# Side-chain changes in a minibinder against a bacterial PTS EIIA type-4 domain-containing protein

Target sequence: MVGVIVVTHCRLGEELIAAAKLVVGEELKQFQSVSIDPREGSEEIRNKIIAAIRRVEGRGGILILTDMYGGTPSNISLSFLEEKRIEVITGVNLPMLLKLATYQDNMDLESLAAFITDYGQRNINLASEVLKKRVEKK

Starting binder sequence: GKEEELARLERRREELKEDYAQIRRMRRKVKRQGPDSPRGRFVLRTLRQMIVNTALAIDDAEEEIAALRQ

Predicted starting complex, target first:
């Protein structure tokens, strides 16, 4: 089973996980969050991510989701790509977590990472484009 | 070829239908819990949006399949 770590500035990741728990209850055993304060140094942040990796029992690897590309949290998370079986998605939304929370352990890490990236993107809409599609179908 | 692409699109359509059913089950489960909180309302809105998005994706796949079959 793939372990999931949500690394965000502030408490964003904690709130997303709390929202996902309403759907699956106490069955989010393989999810951990790491909250980053901008005043923390790189070493403090690295140690928090390492601790989260150790706490998540990810026999199928570890998927890290961050709130944005770039910056210290993203760069530190990306530094783990070559040292372990870890994938990093830069960006997180609630649909991604809801899908991961109900996902059965059927995919390898690389396939799961690609699938969840696409799934998150599919659940971002430009409202005007959605409205145009509905009119055109008439 | 054309048959290979059609098979791929049909497989994607079935996967989307399964996802659609799963999202609806998630929404029913949360509604039964009856959350009267901002977090609960946020989750229900998100699930509703996911249902709409998945239905649109099914429609898109069906249109692509129909176009290949003409």

All structures and binding outcomes described here came from computational prediction, not from measurement.

## 1. Mutant V30W, Q49S

V30W with Q49S was predicted to diminish binding sharply relative to the starting design, which remained the baseline. Val30, in the binder's first helix, had rested against the target's Val23, and Gln49, in the second, had hydrogen-bonded to the target's Asn125. The mutant could not be placed reliably. Tryptophan may have been too bulky, or serine too short.

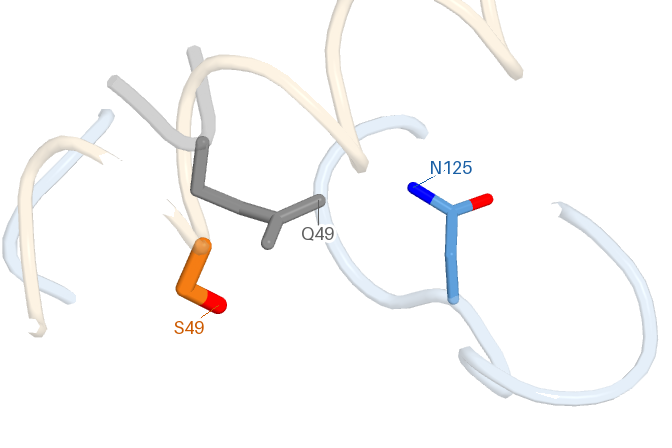
Q49S near the target's Asn125, with the old side chain gray, the new one orange and target residues blue. Only one of the repeated predictions is pictured each time, with dashes for its possible hydrogen bonds; only those that persist from model to model count as bonds in the text.

## 2. Mutant I23V, V43F

Combining I23V and V43F was also predicted to diminish binding greatly, and neither was kept. The binder's Ile23 had only grazed the target's Tyr119, whereas Val43 lay against the target's Ala19. No dependable complex emerged, plausibly because an aromatic ring needed more room than this helical surface offered.

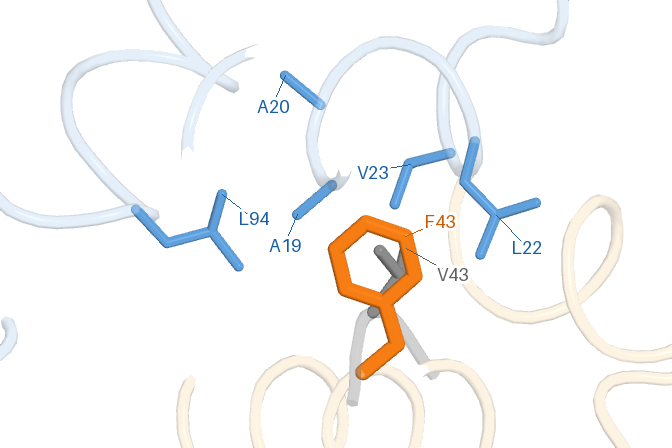
V43F with target residues Ala19, Leu22, Val23 and Leu94.

## 3. Mutant T46I, L56W

A large predicted drop in binding followed T46I and L56W, so the baseline stood. The binder's Thr46 had sat against the target's Leu94 and Pro95, while Leu56 brushed the target's Val130. Both replacements added bulk, and with the binding mode uncertain, either could have been responsible.

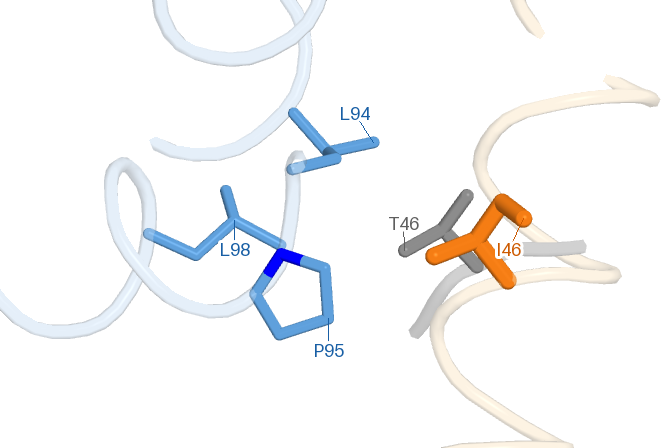
T46I beside the target's Leu94, Pro95 and Leu98.

## 4. Mutant D19Y

D19Y alone was predicted to diminish binding and was discarded. Asp19, in the binder's first helix, had formed a salt bridge with the target's Lys99 and both touched and hydrogen-bonded to the target's Tyr119. Tyrosine lay against both residues and kept a hydrogen bond to Tyr119, but lacked the charge for a salt bridge. The added packing apparently did not repay that loss.

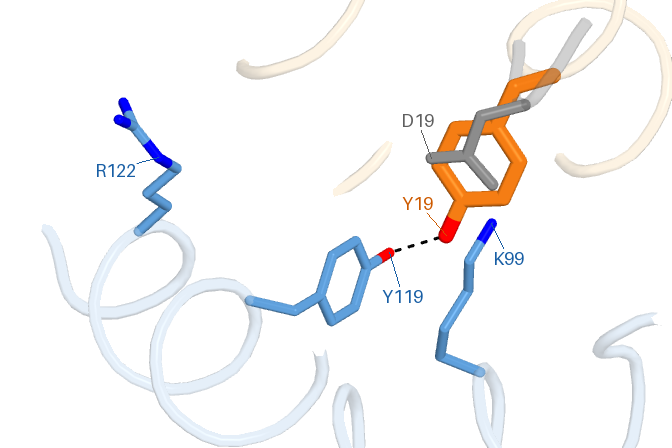
D19Y with the target's Lys99, Tyr119 and Arg122.

## 5. Mutant D19Y, R39G

Pairing D19Y with R39G was predicted to diminish binding severely, leaving the baseline unchanged. Arg39, in the binder's second helix, had made a salt bridge with the target's Glu15 while lying along its Ala18, Ala19 and Leu22. Glycine could supply neither interaction and tends to destabilize helices. Unlike D19Y alone, this mutant had no credible placement, suggesting a further cost from losing the arginine.

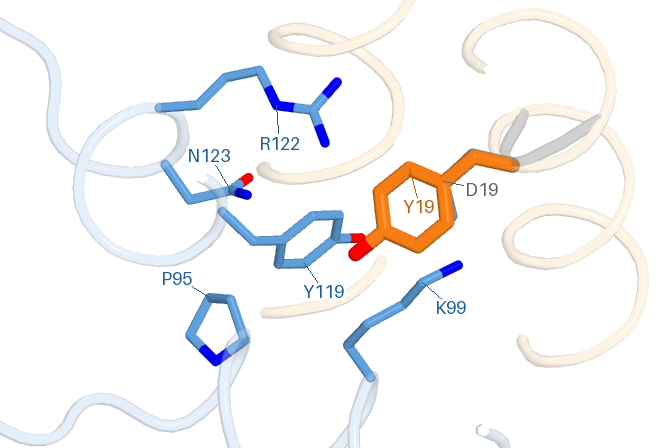
D19Y, overlaid on the earlier design's pose, near the target's Lys99, Tyr119 and Arg122.

## 6. Mutant R39G, E63R

R39G with E63R was predicted to diminish binding steeply and was not adopted. Besides removing the binder's Arg39, it reversed the charge of Glu63, which had lightly touched the target's Lys137. The complex was too uncertain to interpret, though the missing arginine contacts and repulsion from the lysine were both possible causes.

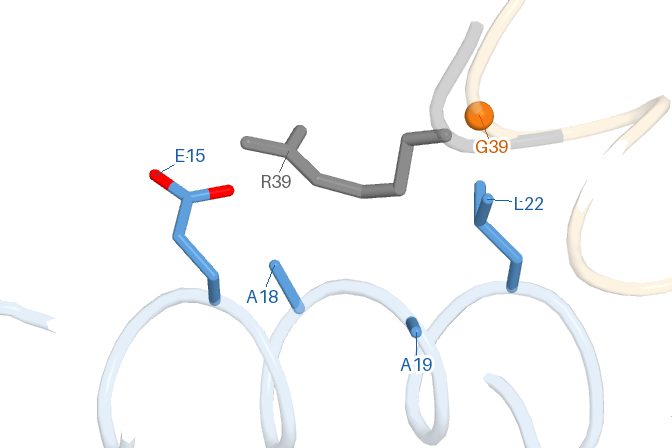
R39G facing the target's Glu15, Ala18, Ala19 and Leu22.

## 7. Mutant L16E

L16E was predicted to boost binding and became the baseline. Leu16, in the binder's first helix, had scarcely reached the target's Arg122, whereas glutamate formed a salt bridge with it. The binder's Arg12 also no longer sat close to that like charge. Better charge matching probably outweighed the packing lost between the binder's Asp19 and Met26 and the target's Tyr119 and Thr102, respectively.

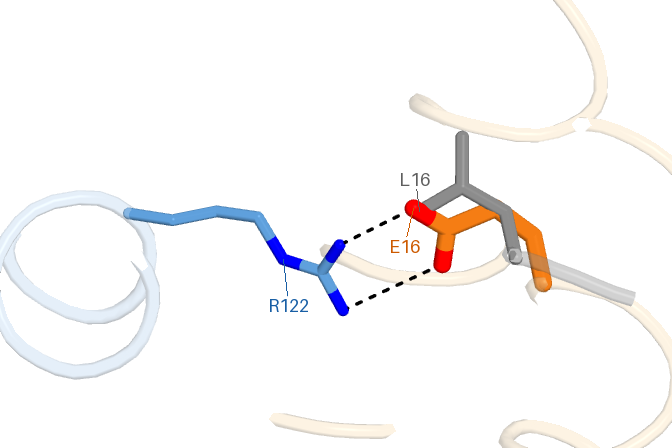
L16E beside the target's Arg122.

## 8. Mutant D19A, R39M

Together, D19A and R39M were predicted to diminish binding and were dropped. In the new baseline, the binder's Asp19 paired with the target's Lys99 and Arg122 and hydrogen-bonded to its Tyr119; alanine merely grazed Lys99. Met39 still lay on the target's Ala19 and Leu22 but lost Ala18 and the salt bridge to Glu15. Fresh contacts from the binder's Gln22 and Met26 to the target's Thr102 seemingly could not replace the charge pairs.

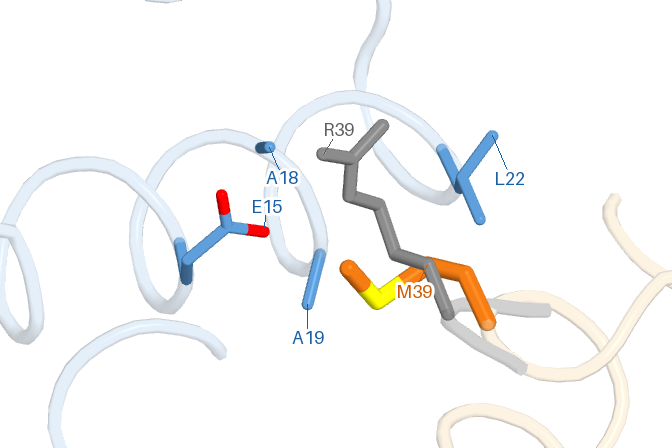
R39M with the target's Glu15, Ala18, Ala19 and Leu22.

## 9. Mutant Q33H, F42L

Q33H and F42L left predicted binding essentially unchanged, and the baseline was retained. His33 gave up a marginal contact with the target's Leu22, while Leu42 rested on the target's Leu94 as phenylalanine had. The binder's Met26, Pro35 and Thr46 gained packing without net benefit. A smaller hydrophobic residue thus seemed adequate at position 42.

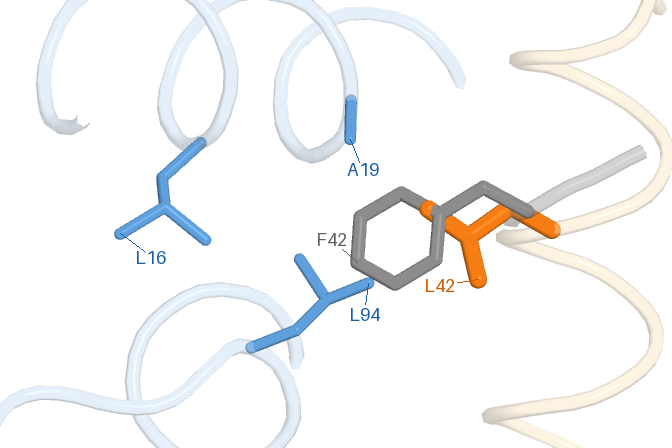
F42L near the target's Leu16, Ala19 and Leu94.

## 10. Mutant V43Y, L56F

With V43Y and L56F, binding was predicted to diminish greatly, and neither was carried forward. The binder's Leu56 had no stable target contact in this baseline, but Val43 still met the target's Ala19. As with V43F, no trustworthy arrangement was found, consistent with crowding at position 43, although neither ring was tested alone.

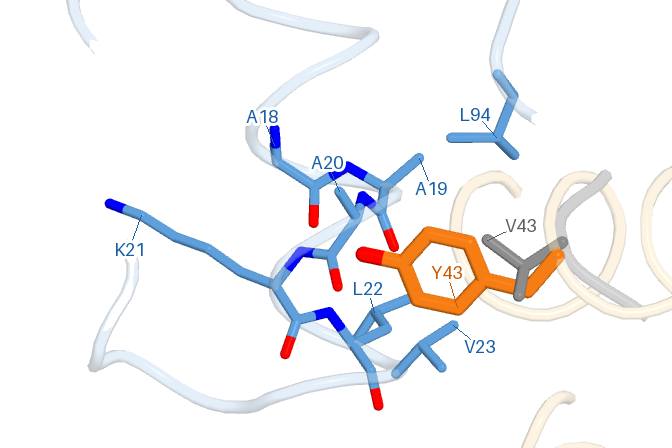
V43Y, overlaid on the earlier design's pose, among the target's Ala19, Leu22, Val23 and Leu94.

## 11. Mutant D19K

The single change D19K was predicted to diminish binding drastically and was set aside. It put a positive charge where the binder's aspartate had paired with the target's Lys99 and Arg122, and the binder lost any well-defined placement. Repulsion would explain why lysine appeared more damaging than neutral tyrosine had been.

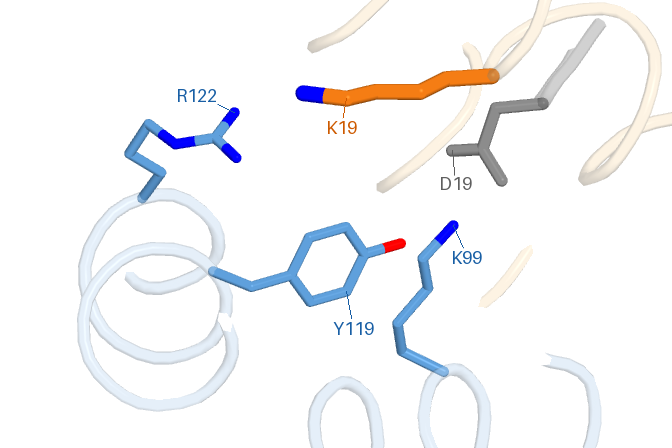
D19K with the target's Lys99, Tyr119 and Arg122.

## 12. Mutant L47A, D59S

L47A with D59S was predicted to diminish binding, so the baseline held. In the second helix, Leu47 had skimmed the target's Val23 and Leu98, and Asp59 the target's Lys137. Neither shorter replacement kept a lasting contact, although the binder's Asp19, Gln22 and Met26 gained some. Such light losses did not clearly explain the result.

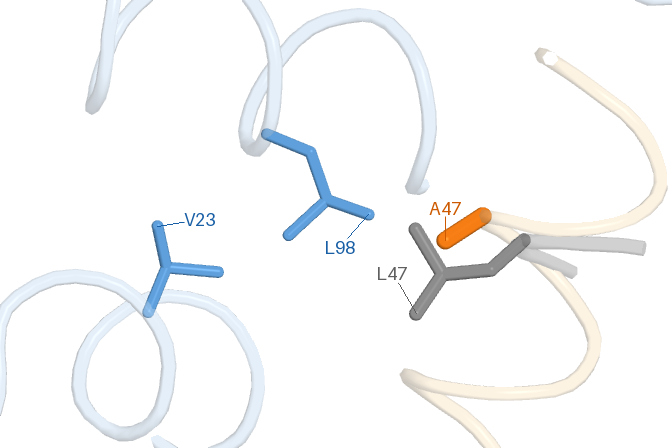
L47A opposite the target's Val23 and Leu98.

## 13. Mutant K29A, D59T

Predicted binding stayed about level with K29A and D59T, which were not kept. Alanine removed the hydrogen bond from the binder's Lys29 to the backbone of the target's Val23, while Thr59 brushed the target's Lys137 as aspartate had. A new bond from the binder's Gln33 to the backbone of the target's Leu22 may have compensated.

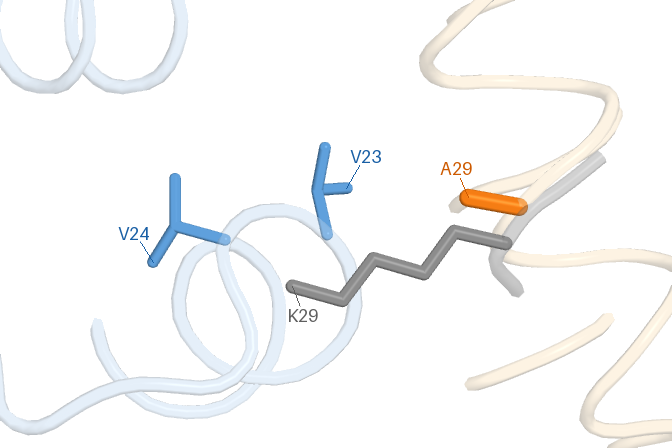
K29A near the target's Val23 and Val24.

## 14. Mutant G40A, V43A

G40A and V43A were jointly predicted to boost binding, and both entered the baseline. Ala40 settled against the target's Leu22, which glycine had hardly reached, while Ala43 traded valine's packing on the target's Ala19 for light contact with its Ala19, Val23 and Leu94. The binder's Val30, Leu47 and Asp59 now pressed on the target's Leu22, Val23 and Lys137, respectively, though Asp19 lost its hydrogen bond to the target's Tyr119. Less bulk at position 43 may have allowed closer seating, and alanine favors helix more than glycine does, but the contributions were not separated.

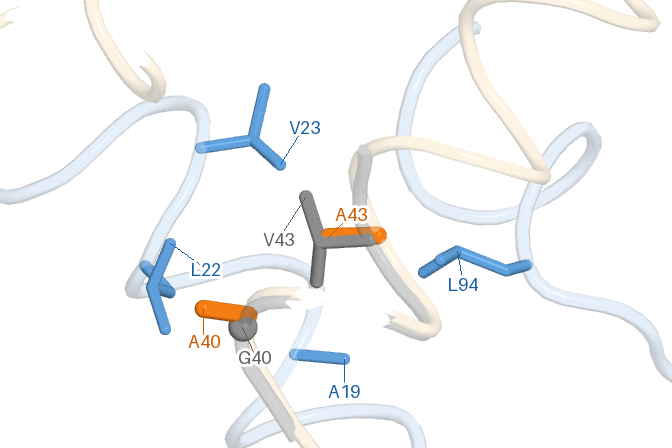
V43A and G40A with the target's Ala19, Leu22, Val23 and Leu94.

## 15. Mutant F42K, N53E

The pair F42K and N53E was predicted to diminish binding heavily and was rejected. The binder's Phe42 had covered the target's Leu16, Ala19 and Leu94, and Asn53 had hydrogen-bonded to the target's Asn123 and Asn125. No convincing complex remained. Burying lysine in a nonpolar patch would be costly, and glutamate lacks asparagine's side-chain hydrogen-bond donor.

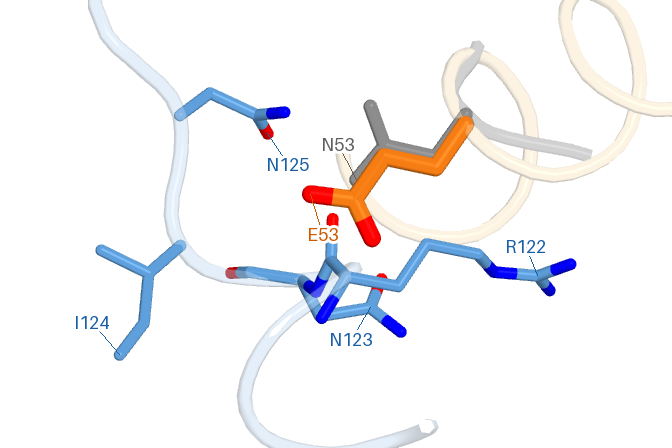
N53E, overlaid on the earlier design's pose, near the target's Arg122, Asn123 and Asn125.

## 16. Mutant T46W, L56I

For T46W with L56I, binding was predicted to diminish by a wide margin, and the baseline stayed. The binding mode became uncertain. Since the binder's Leu56 had only skirted the target's Val130, the likelier cause was tryptophan crowding the target's Leu94 and Pro95, where Thr46 had fitted. This agreed with the T46I mutant, though neither isolated position 46.

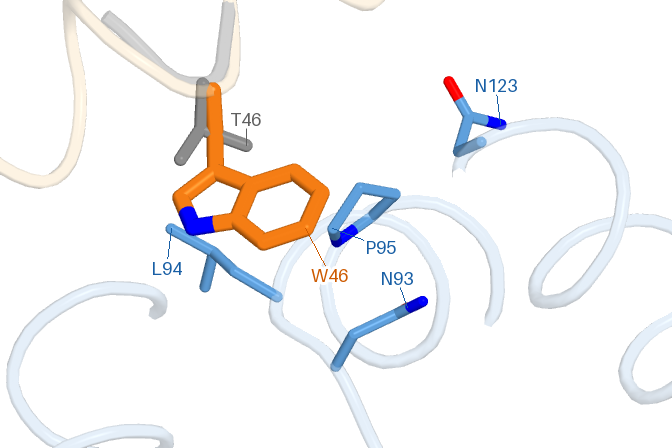
T46W, overlaid on the earlier design's pose, beside the target's Leu94, Pro95 and Asn123.

## 17. Mutant M26W, L56D

M26W with L56D was predicted to boost binding, and both were kept. In the binder's first helix, Met26 had lain on the target's Val23, whereas tryptophan spread across its Val23, Val24 and Leu98. Asp56 made no persistent target contact. The binder's Asp19 and Lys29 gained hydrogen bonds to the target's Tyr103 and Val24 backbone, respectively, while Gln49 and Asp59 lost their interactions with the target's Asn125 and Lys137. Broader hydrophobic coverage was the most plausible benefit, although M26W was not tested alone.

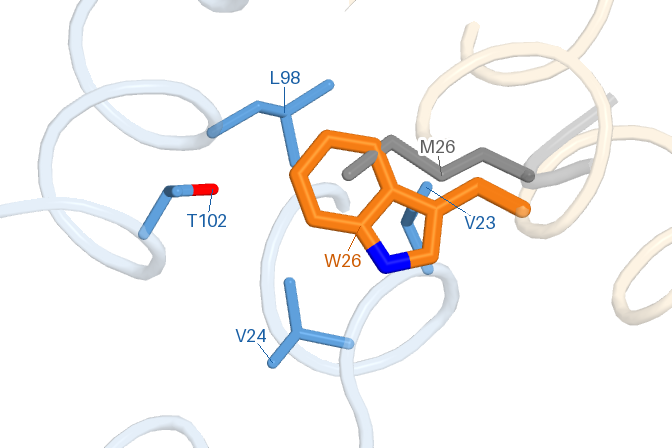
M26W with the target's Val23, Val24, Leu98 and Thr102.

## 18. The final design and the target's preferences

The best design carried L16E, M26W, G40A, V43A and L56D. Together these were predicted to boost binding greatly over the starting design, with a confidently modelled interface.

Final binder sequence: GKEEELARLERRREEEKEDYAQIRRWRRKVKRQGPDSPRARFALRTLRQMIVNTADAIDDAEEEIAALRQ

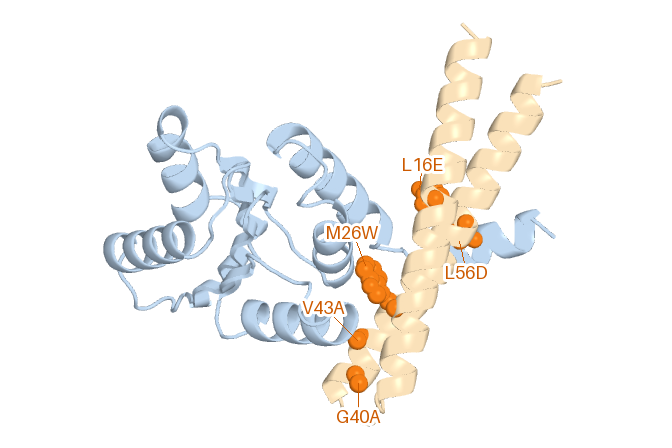
The whole final complex, with the target pale blue, the binder pale orange and side chains that differ from the start as orange spheres.

The predictions favored acidic residues at binder positions 16 and 19, facing the target's Arg122 and Lys99, and arginine at 39, pairing with its Glu15. The nonpolar surface around the target's Ala19, Leu22, Val23, Leu94 and Leu98 suited tryptophan at binder position 26, alanine at 40 and 43, and phenylalanine or leucine at 42, supported by the binder's Val30, Thr46, Leu47 and Met50. Polar contacts from the binder's Asn53, Thr54 and Asp60 to the target's Asn123 and Asn125, Arg122, and Lys133, respectively, completed the modelled interface.

The predictions argued most directly against losing or reversing the negative charge at binder position 19. On the weaker evidence of paired changes, they also disfavored replacing the binder's Arg39, placing aromatic rings at 30 or 43, enlarging position 46, and introducing charge at 42 or 53.